Side-chain changes in a nanobody designed against a DUF6455 protein

The nanobody covered a helical surface of a DUF6455 domain-containing protein from Hyphomicrobiales, where hydrophobic side chains lay alongside acidic and basic ones. All structures and outcomes came from computer prediction, and nothing was measured in a laboratory.

Target sequence: MSLKGIFTRILRHGDLFEGMVCKLGLDDRMAGLPHAAEVHRRAANRCLSCSEGDACEEWLKGSGTPDEAPGYCRNHDMLMRLKKLEDATA

Starting nanobody: QVQLAESGGGLVQPGGSLRLSCSASGGIYYIFYMGWYRQAPGKQRELVASIIDNGGYLTNYADSVKGRFTISRDNVEKRVYLEMNNLKPEDTAVYYCNARYAGIDYWGQGTQVTVSS

The predicted pose of the binder on its target:
């Protein structure tokens, strides 16, 4: 894979992770984490190994604010844990 | 929401140098992708350089600026820079800072760079 191809792939998967954070309404929760940049990089890296990128893109195109990440998402458990903290901090 | 502010543009002679700076602010927790685009009069906006932070910095350059321009970033200060060397008249354009979050592009107001003798 070319350097430009690697750049594009990494960018796409970072976009997908960010889209999921946004769609689940978790931006402020991510901002409150210690070392949020490292958490982001690790989560985006899990997406690089994911084979469900097309399904993820289609899920992100859906309207509304879903309560749960898709079951196939490599970041599902992390995102759901982060979402549960919303109730505890309110 | 990301707000971007550019600085560092100006008038230079061919062969000269400029350093553009862009500060980012807003409510997002981390800016993964930043870049510089430019638009000359009567032309479409084009990518100049982009940078992502993936545990190290990965960069991408337009062929027309490769070897002459260098993009860099400071994640602590939330800034991106464009070092422009060996400037040519064809580099004359309004330069726009860009950030991307969740597939959405955010833009600054632009800074004019003019390369003329």
């Amino acid at each position: 894979m070319s350097l430009k191809g690697i750049f594009t792939r990494i960018l796409r998967h970072g976009d997908l992770f960010e889209g999921m954070v946004c769609k689940l309404g978790l931006d402020d929760r991510m901002a409150g984490l210690p070392h949020a940049a490292e958490v982001h990089r690790r989560a985006a890296n899990r997406c690089l190994s994911c084979s469900e990128g097309d399904a993820c893109e289609e899920w992100l195109k859906g309207s509304g604010t879903p309560d749960e990440a898709p079951g196939y998402c490599r970041n599902h458990d992390m995102l759901m844990r982060l979402k549960k903290l919303e109730d505890a901090t309110a | 929401q990301v707000q971007l502010a550019e600085s560092g543009g100006g008038l230079v002679q061919p062969g000269g140098s400029l350093r553009l700076s862009c500060s980012a602010s807003g409510g997002i927790y981390y800016i993964f992708y930043m870049g510089w685009y430019r638009q000359a009069p009567g032309k479409q906006r084009e990518l100049v350089a982009s940078i992502i932070d993936n545990g190290g910095y990965l960069t991408n350059y337009a062929d027309s600026v490769k070897g002459r321009f260098t993009i860099s970033r400071d994640n602590v200060e939330k800034r991106v820079y464009l070092e422009m060397n060996n400037l040519k008249p064809e580099d004359t354009a309004v330069y726009y800072c860009n950030a991307r979050y969740a597939g959405i592009d955010y833009w600054g107001q632009g800074t004019q760079v003019t390369v003329s003798s």

Numbering ran sequentially along each chain and followed no antibody scheme. Each candidate was made by changing the nanobody that stood as the running best, initially the starting design, and was compared with it.

The first candidate changed isoleucine 52 to leucine and asparagine 54 to glycine in CDR2. Ile52 had rested on target Phe7 and Ile10, and Asn54 on Ile10. The modelled interface was essentially unchanged, and neither change was kept. Leu52 also reached target Leu11, but binder Phe32 lost that contact and Gly54 only grazed target Asn45, so gains and losses may have cancelled.

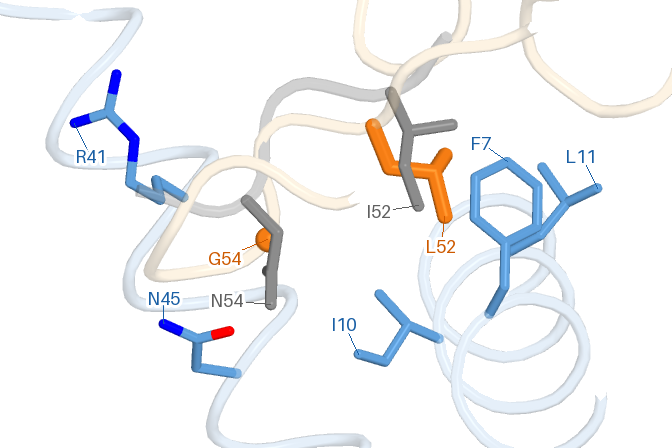
Isoleucine 52 to leucine and asparagine 54 to glycine near target Phe7, Ile10, Leu11 and Asn45, with old side chains gray, new ones orange and target residues blue. Throughout, dashed lines are the polar contacts of just the one model drawn; the text follows the consensus of the predictions, so the two can differ.

Tyrosine 29 to serine, in CDR1, was paired with isoleucine 52 to tryptophan. Tyr29 had lain against target Met30, Ala31, Ala36 and His40, and Ile52 against target Phe7 and Ile10. The modelled interface deteriorated sharply. The nanobody could not be placed reliably; tryptophan may have been too bulky, but neither change was tested alone.

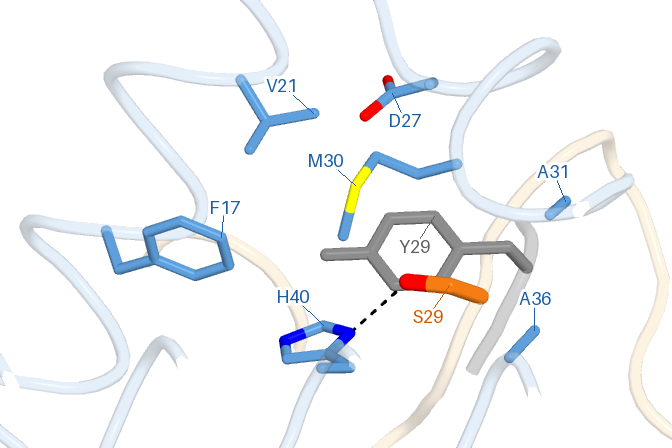
Tyrosine 29 to serine beside target Met30, Ala31, Ala36 and His40.

Glycine 55 to aspartate altered a CDR2 residue that had just brushed target Arg41. The modelled interface held level, and glycine stayed. Asp55 made equally little contact, apparently gaining nothing from the nearby positive charge.

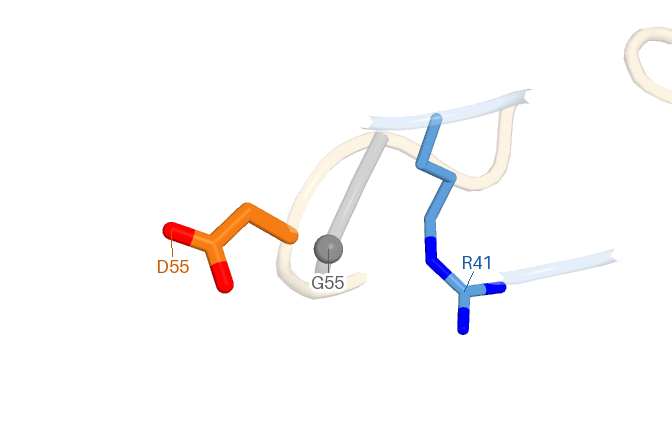
Glycine 55 to aspartate near target Arg41.

Another candidate combined tyrosine 33 to leucine, in CDR1, with asparagine 54 to glycine. Tyr33 had covered target Phe7 and Leu11, while Asn54 met target Ile10. Here the modelled interface deteriorated. Leu33 held only Leu11, and Gly54 skimmed target Arg41 and Asn45, suggesting that the hydrophobic patch was less well covered.

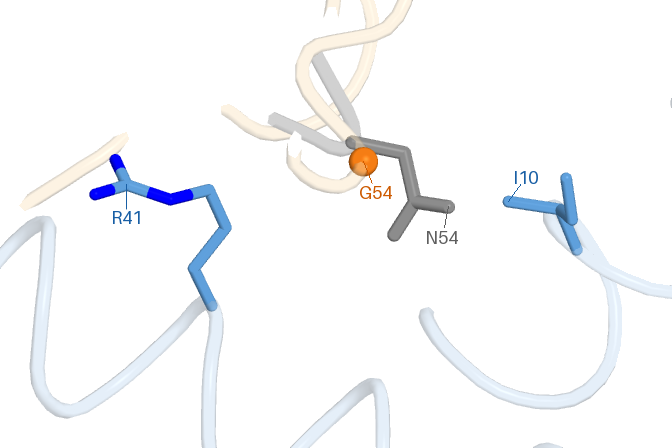
Asparagine 54 to glycine with target Ile10 and Arg41.

Phenylalanine 32 to leucine, in CDR1, came with isoleucine 52 to leucine. Phe32 had touched target Ile10, Leu11, Gly14 and His40, and Ile52 target Phe7 and Ile10. The modelled interface improved, making this the running best. Leu32 retained Ile10 and Leu11, and Leu52 kept the partners of isoleucine. Elsewhere, binder Tyr29 gained a hydrogen bond to target His40, Tyr30 met target Arg41, and Gly103 formed a backbone hydrogen bond to target Asp15. A smaller residue 32 may have let the loops settle closer, although the credit belonged to the pair.

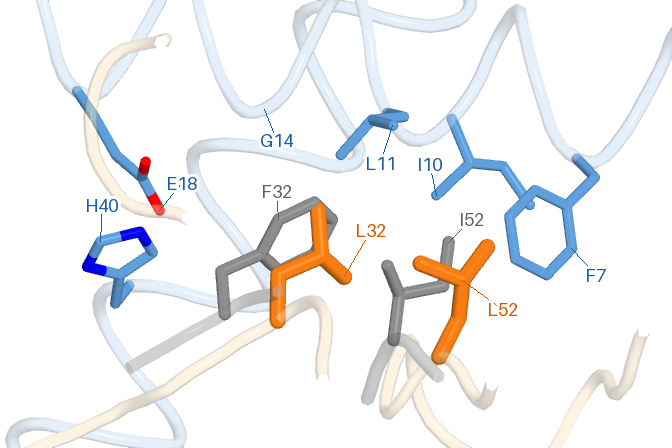
Phenylalanine 32 to leucine and isoleucine 52 to leucine among target Phe7, Ile10, Leu11 and His40.

Arginine 100 to aspartate replaced a CDR3 residue that had leaned on target Leu11 and formed a salt bridge with target Asp15. A large deterioration of the modelled interface followed. No dependable pose emerged, plausibly because an attractive charge pair had become a repulsive one.

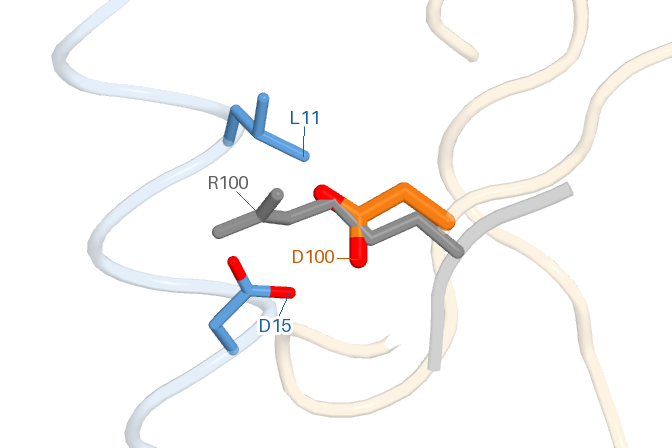
Arginine 100 to aspartate beside target Leu11 and Asp15.

Isoleucine 51 to tryptophan enlarged a CDR2 residue that had scarcely reached target Phe7. The modelled interface deteriorated. Trp51 found no consistent partner, and binder Leu32 lost target Leu11, so the bulk may have disturbed the neighbouring loop.

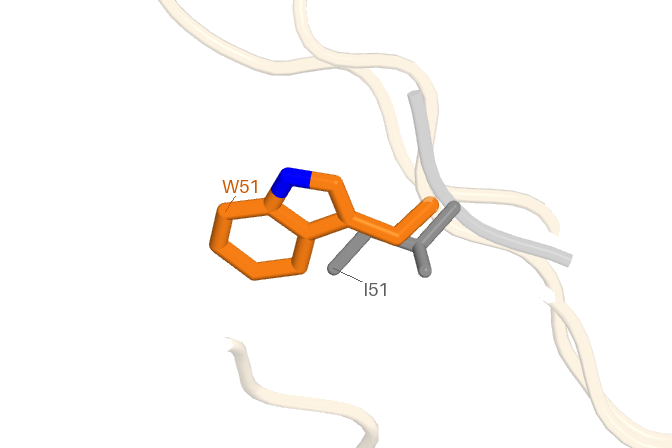
Isoleucine 51 to tryptophan, with no target residue close enough to be drawn.

Tyrosine 30 to histidine exchanged a CDR1 ring that had sat on target Ala37, His40 and Arg41. This made no appreciable difference to the modelled interface, and tyrosine remained. His30 kept the same partners and seemed an adequate substitute, although binder Tyr29 lost its hydrogen bond to target His40.

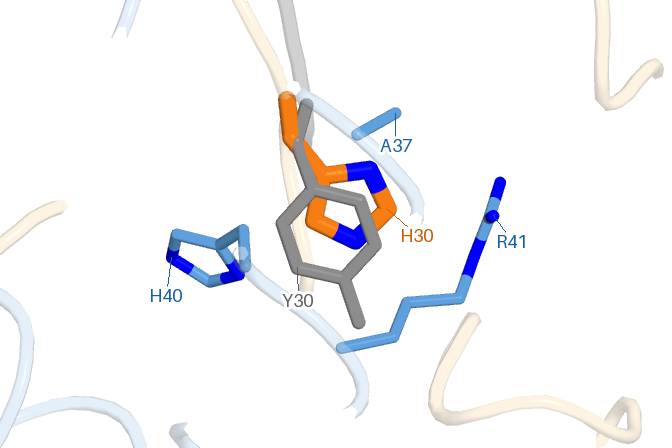
Tyrosine 30 to histidine against target Ala37, His40 and Arg41.

Leucine 58 to methionine changed a CDR2 contact with target Phe7. The modelled interface neither improved nor deteriorated, so leucine was retained. Met58 extended to target Ile6 as well, but its greater flexibility may have offset the added contact.

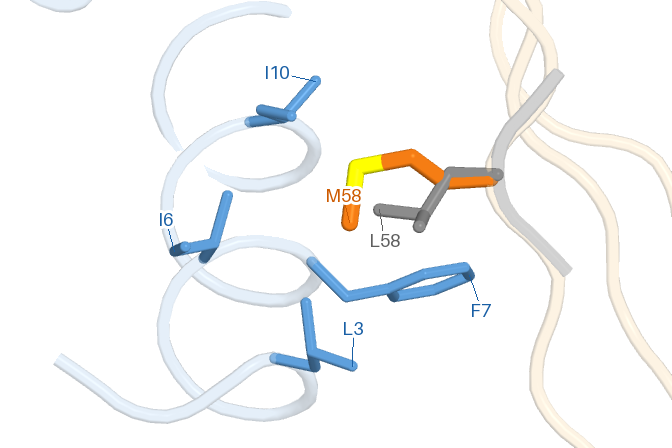
Leucine 58 to methionine near target Ile6 and Phe7.

Tyrosine 29 to alanine removed the ring that had spanned target Met30, Ala31, Ala36 and His40, along with its hydrogen bond to His40. The modelled interface improved, and the candidate became the running best. Ala29 still touched all but Ala31. Binder Leu32 shifted from target Ile10 and Leu11 to His40, while target Arg41 gained packing from binder Asp53 and a backbone hydrogen bond with framework Asn75. The small side chain probably let the nanobody sit more snugly around Arg41.

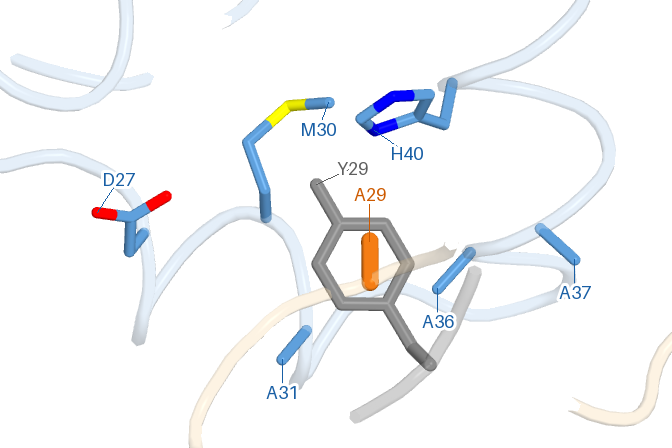
Tyrosine 29 to alanine beside target Met30, Ala31, Ala36 and His40.

Tyrosine 33 to phenylalanine was combined with alanine 102 to leucine in CDR3. Tyr33 had contacted target Phe7 and Leu11; Ala102 had rested on target Glu18 and made a backbone hydrogen bond to it. The modelled interface deteriorated markedly. Those contacts survived, Leu102 added target Cys22 and binder Leu32 regained target Ile10. However, binder Ala29 and Leu32 both lost target His40, and Ala29 also lost target Met30, suggesting that the pair tilted CDR1 away.

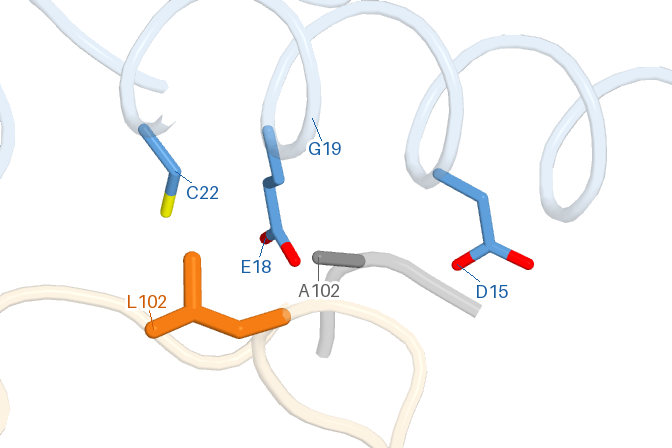
Alanine 102 to leucine near target Glu18 and Cys22.

Tyrosine 33 to phenylalanine was then paired with tyrosine 101 to leucine in CDR3. Tyr33 had lain on target Phe7 and Leu11, and Tyr101 on target Glu18 with a hydrogen bond to target Asp27. The deterioration in the modelled interface was severe. The pose became uncertain; leucine's side chain could not supply that hydrogen bond, but Phe33 may also have contributed.

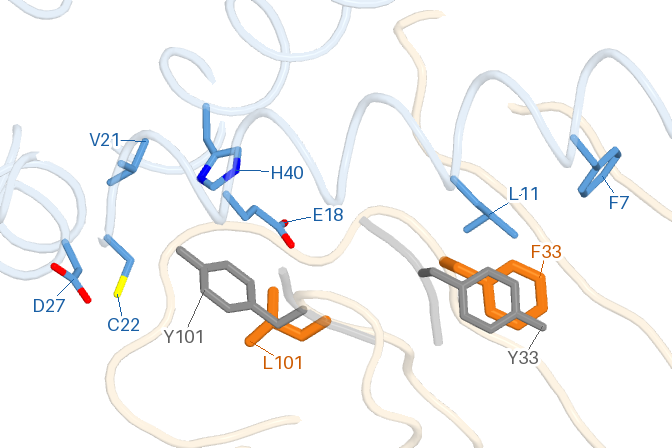
Tyrosine 101 to leucine and tyrosine 33 to phenylalanine with target Phe7, Leu11, Glu18 and Asp27.

Leucine 32 to tryptophan accompanied glycine 103 to arginine in CDR3. In this comparison Leu32 had touched target His40, Arg41 and Ala44, and Gly103 had its backbone hydrogen bond to target Asp15. The modelled interface deteriorated greatly. Trp32 added target Ile10 and Gly14, but Arg103 met Asp15 without the hydrogen bond, and binder Ala29 lost target Met30, Ala36 and His40. The combined bulk may have propped the surfaces apart.

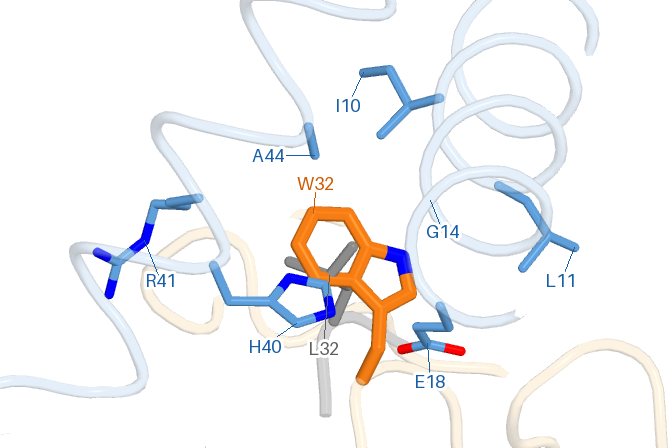
Leucine 32 to tryptophan among target Ile10, Gly14, His40, Arg41 and Ala44.

Tyrosine 33 to leucine and tyrosine 101 to glutamate replaced the rings that had engaged target Phe7 and Leu11, and target Glu18 and Asp27, respectively. The modelled interface deteriorated steeply. No reliable placement was found, perhaps because Glu101 faced acidic neighbours, though its effect was not isolated.

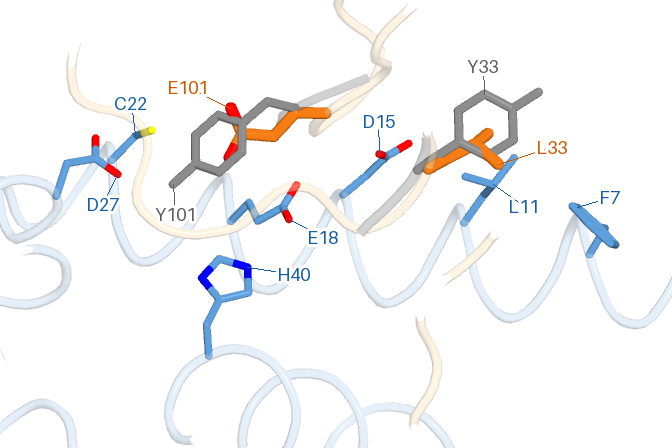
Tyrosine 101 to glutamate and tyrosine 33 to leucine, laid onto the earlier design's pose, with target Phe7, Leu11, Glu18 and Asp27.

Tyrosine 33 to leucine and asparagine 54 to glycine were combined again. Tyr33 had still covered target Phe7 and Leu11, and Asn54 target Ile10. The modelled interface improved, and both changes were carried forward. Leu33 now held both Phe7 and Leu11, Gly54 lightly brushed target Ile10, Asn45 and Leu48, and binder Tyr101 gained packing against target Asp27. The intervening changes at binder positions 29, 32 and 52 may have brought the shorter leucine within reach of Phe7, reversing the pair's earlier effect.

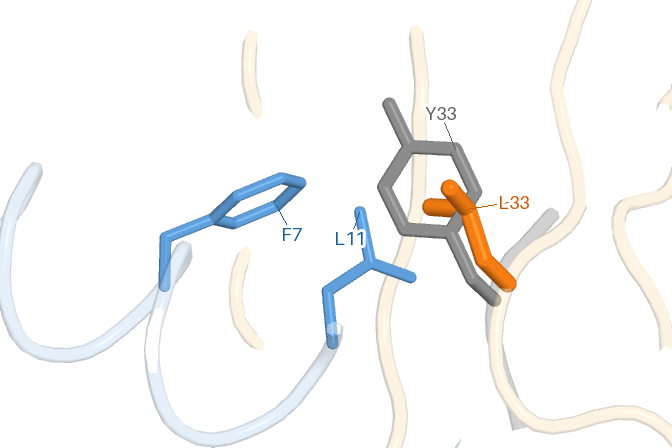
Tyrosine 33 to leucine against target Phe7 and Leu11.

Leucine 32 to valine shortened a residue that by then had only glancing contact with target Gly14, Glu18, His40 and Ala44. The modelled interface deteriorated substantially. Val32 grazed target Ile10 and Glu18, binder Tyr30 and Asn75 lost hydrogen bonds to target Arg41, and binder Tyr101 lost its packing against target Asp27. Valine's branching near the backbone may have reshaped the loop.

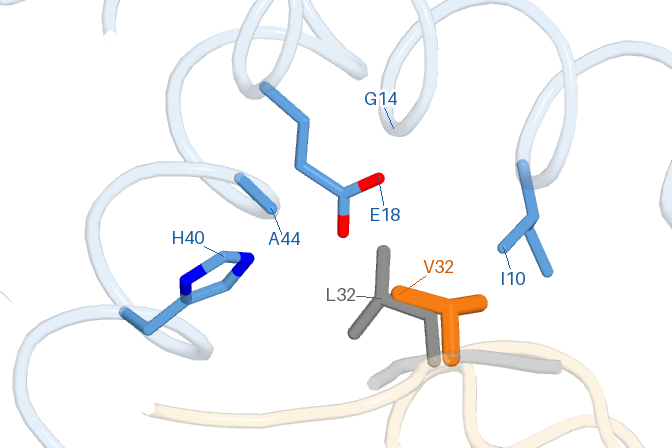
Leucine 32 to valine near target Ile10, Gly14, Glu18, His40 and Ala44.

The best design overall carried tyrosine 29 to alanine, phenylalanine 32 to leucine, tyrosine 33 to leucine, isoleucine 52 to leucine and asparagine 54 to glycine. Its modelled interface was confidently predicted and greatly improved over the start.

Final nanobody: QVQLAESGGGLVQPGGSLRLSCSASGGIAYILLMGWYRQAPGKQRELVASILDGGGYLTNYADSVKGRFTISRDNVEKRVYLEMNNLKPEDTAVYYCNARYAGIDYWGQGTQVTVSS

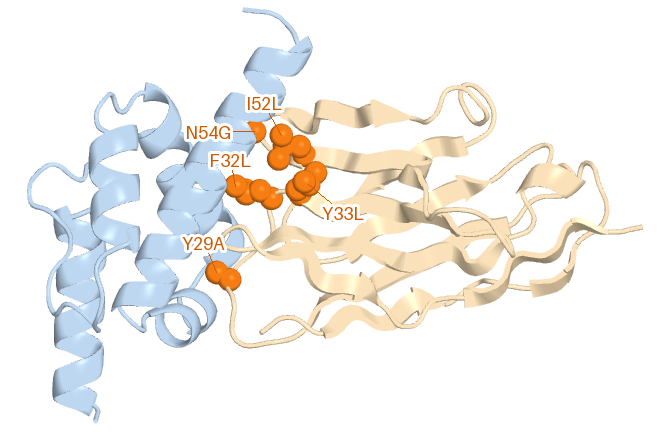
The whole final complex, with the target pale blue, the binder pale orange and side chains that differ from the start as orange spheres.

For this target, the predictions favored medium-sized hydrophobic side chains at binder positions 33, 52 and 58 over target Phe7, Ile10 and Leu11, although Leu33 with Gly54 helped only after other changes. They favored a small alanine at 29, a ring at 30 and leucine at 32, with binder Tyr30, Asp53 and Asn75 making polar contacts to target Arg41. In CDR3, the favored design paired Arg100 with target Asp15 and Tyr101 with target Asp27, while small Ala102 and Gly103 made backbone hydrogen bonds to target Glu18 and Asp15. The predictions disfavored aspartate at 100, tryptophan at 51 and valine at 32, as well as combinations that replaced Tyr101 or added bulk at 32, 52, 102 or 103.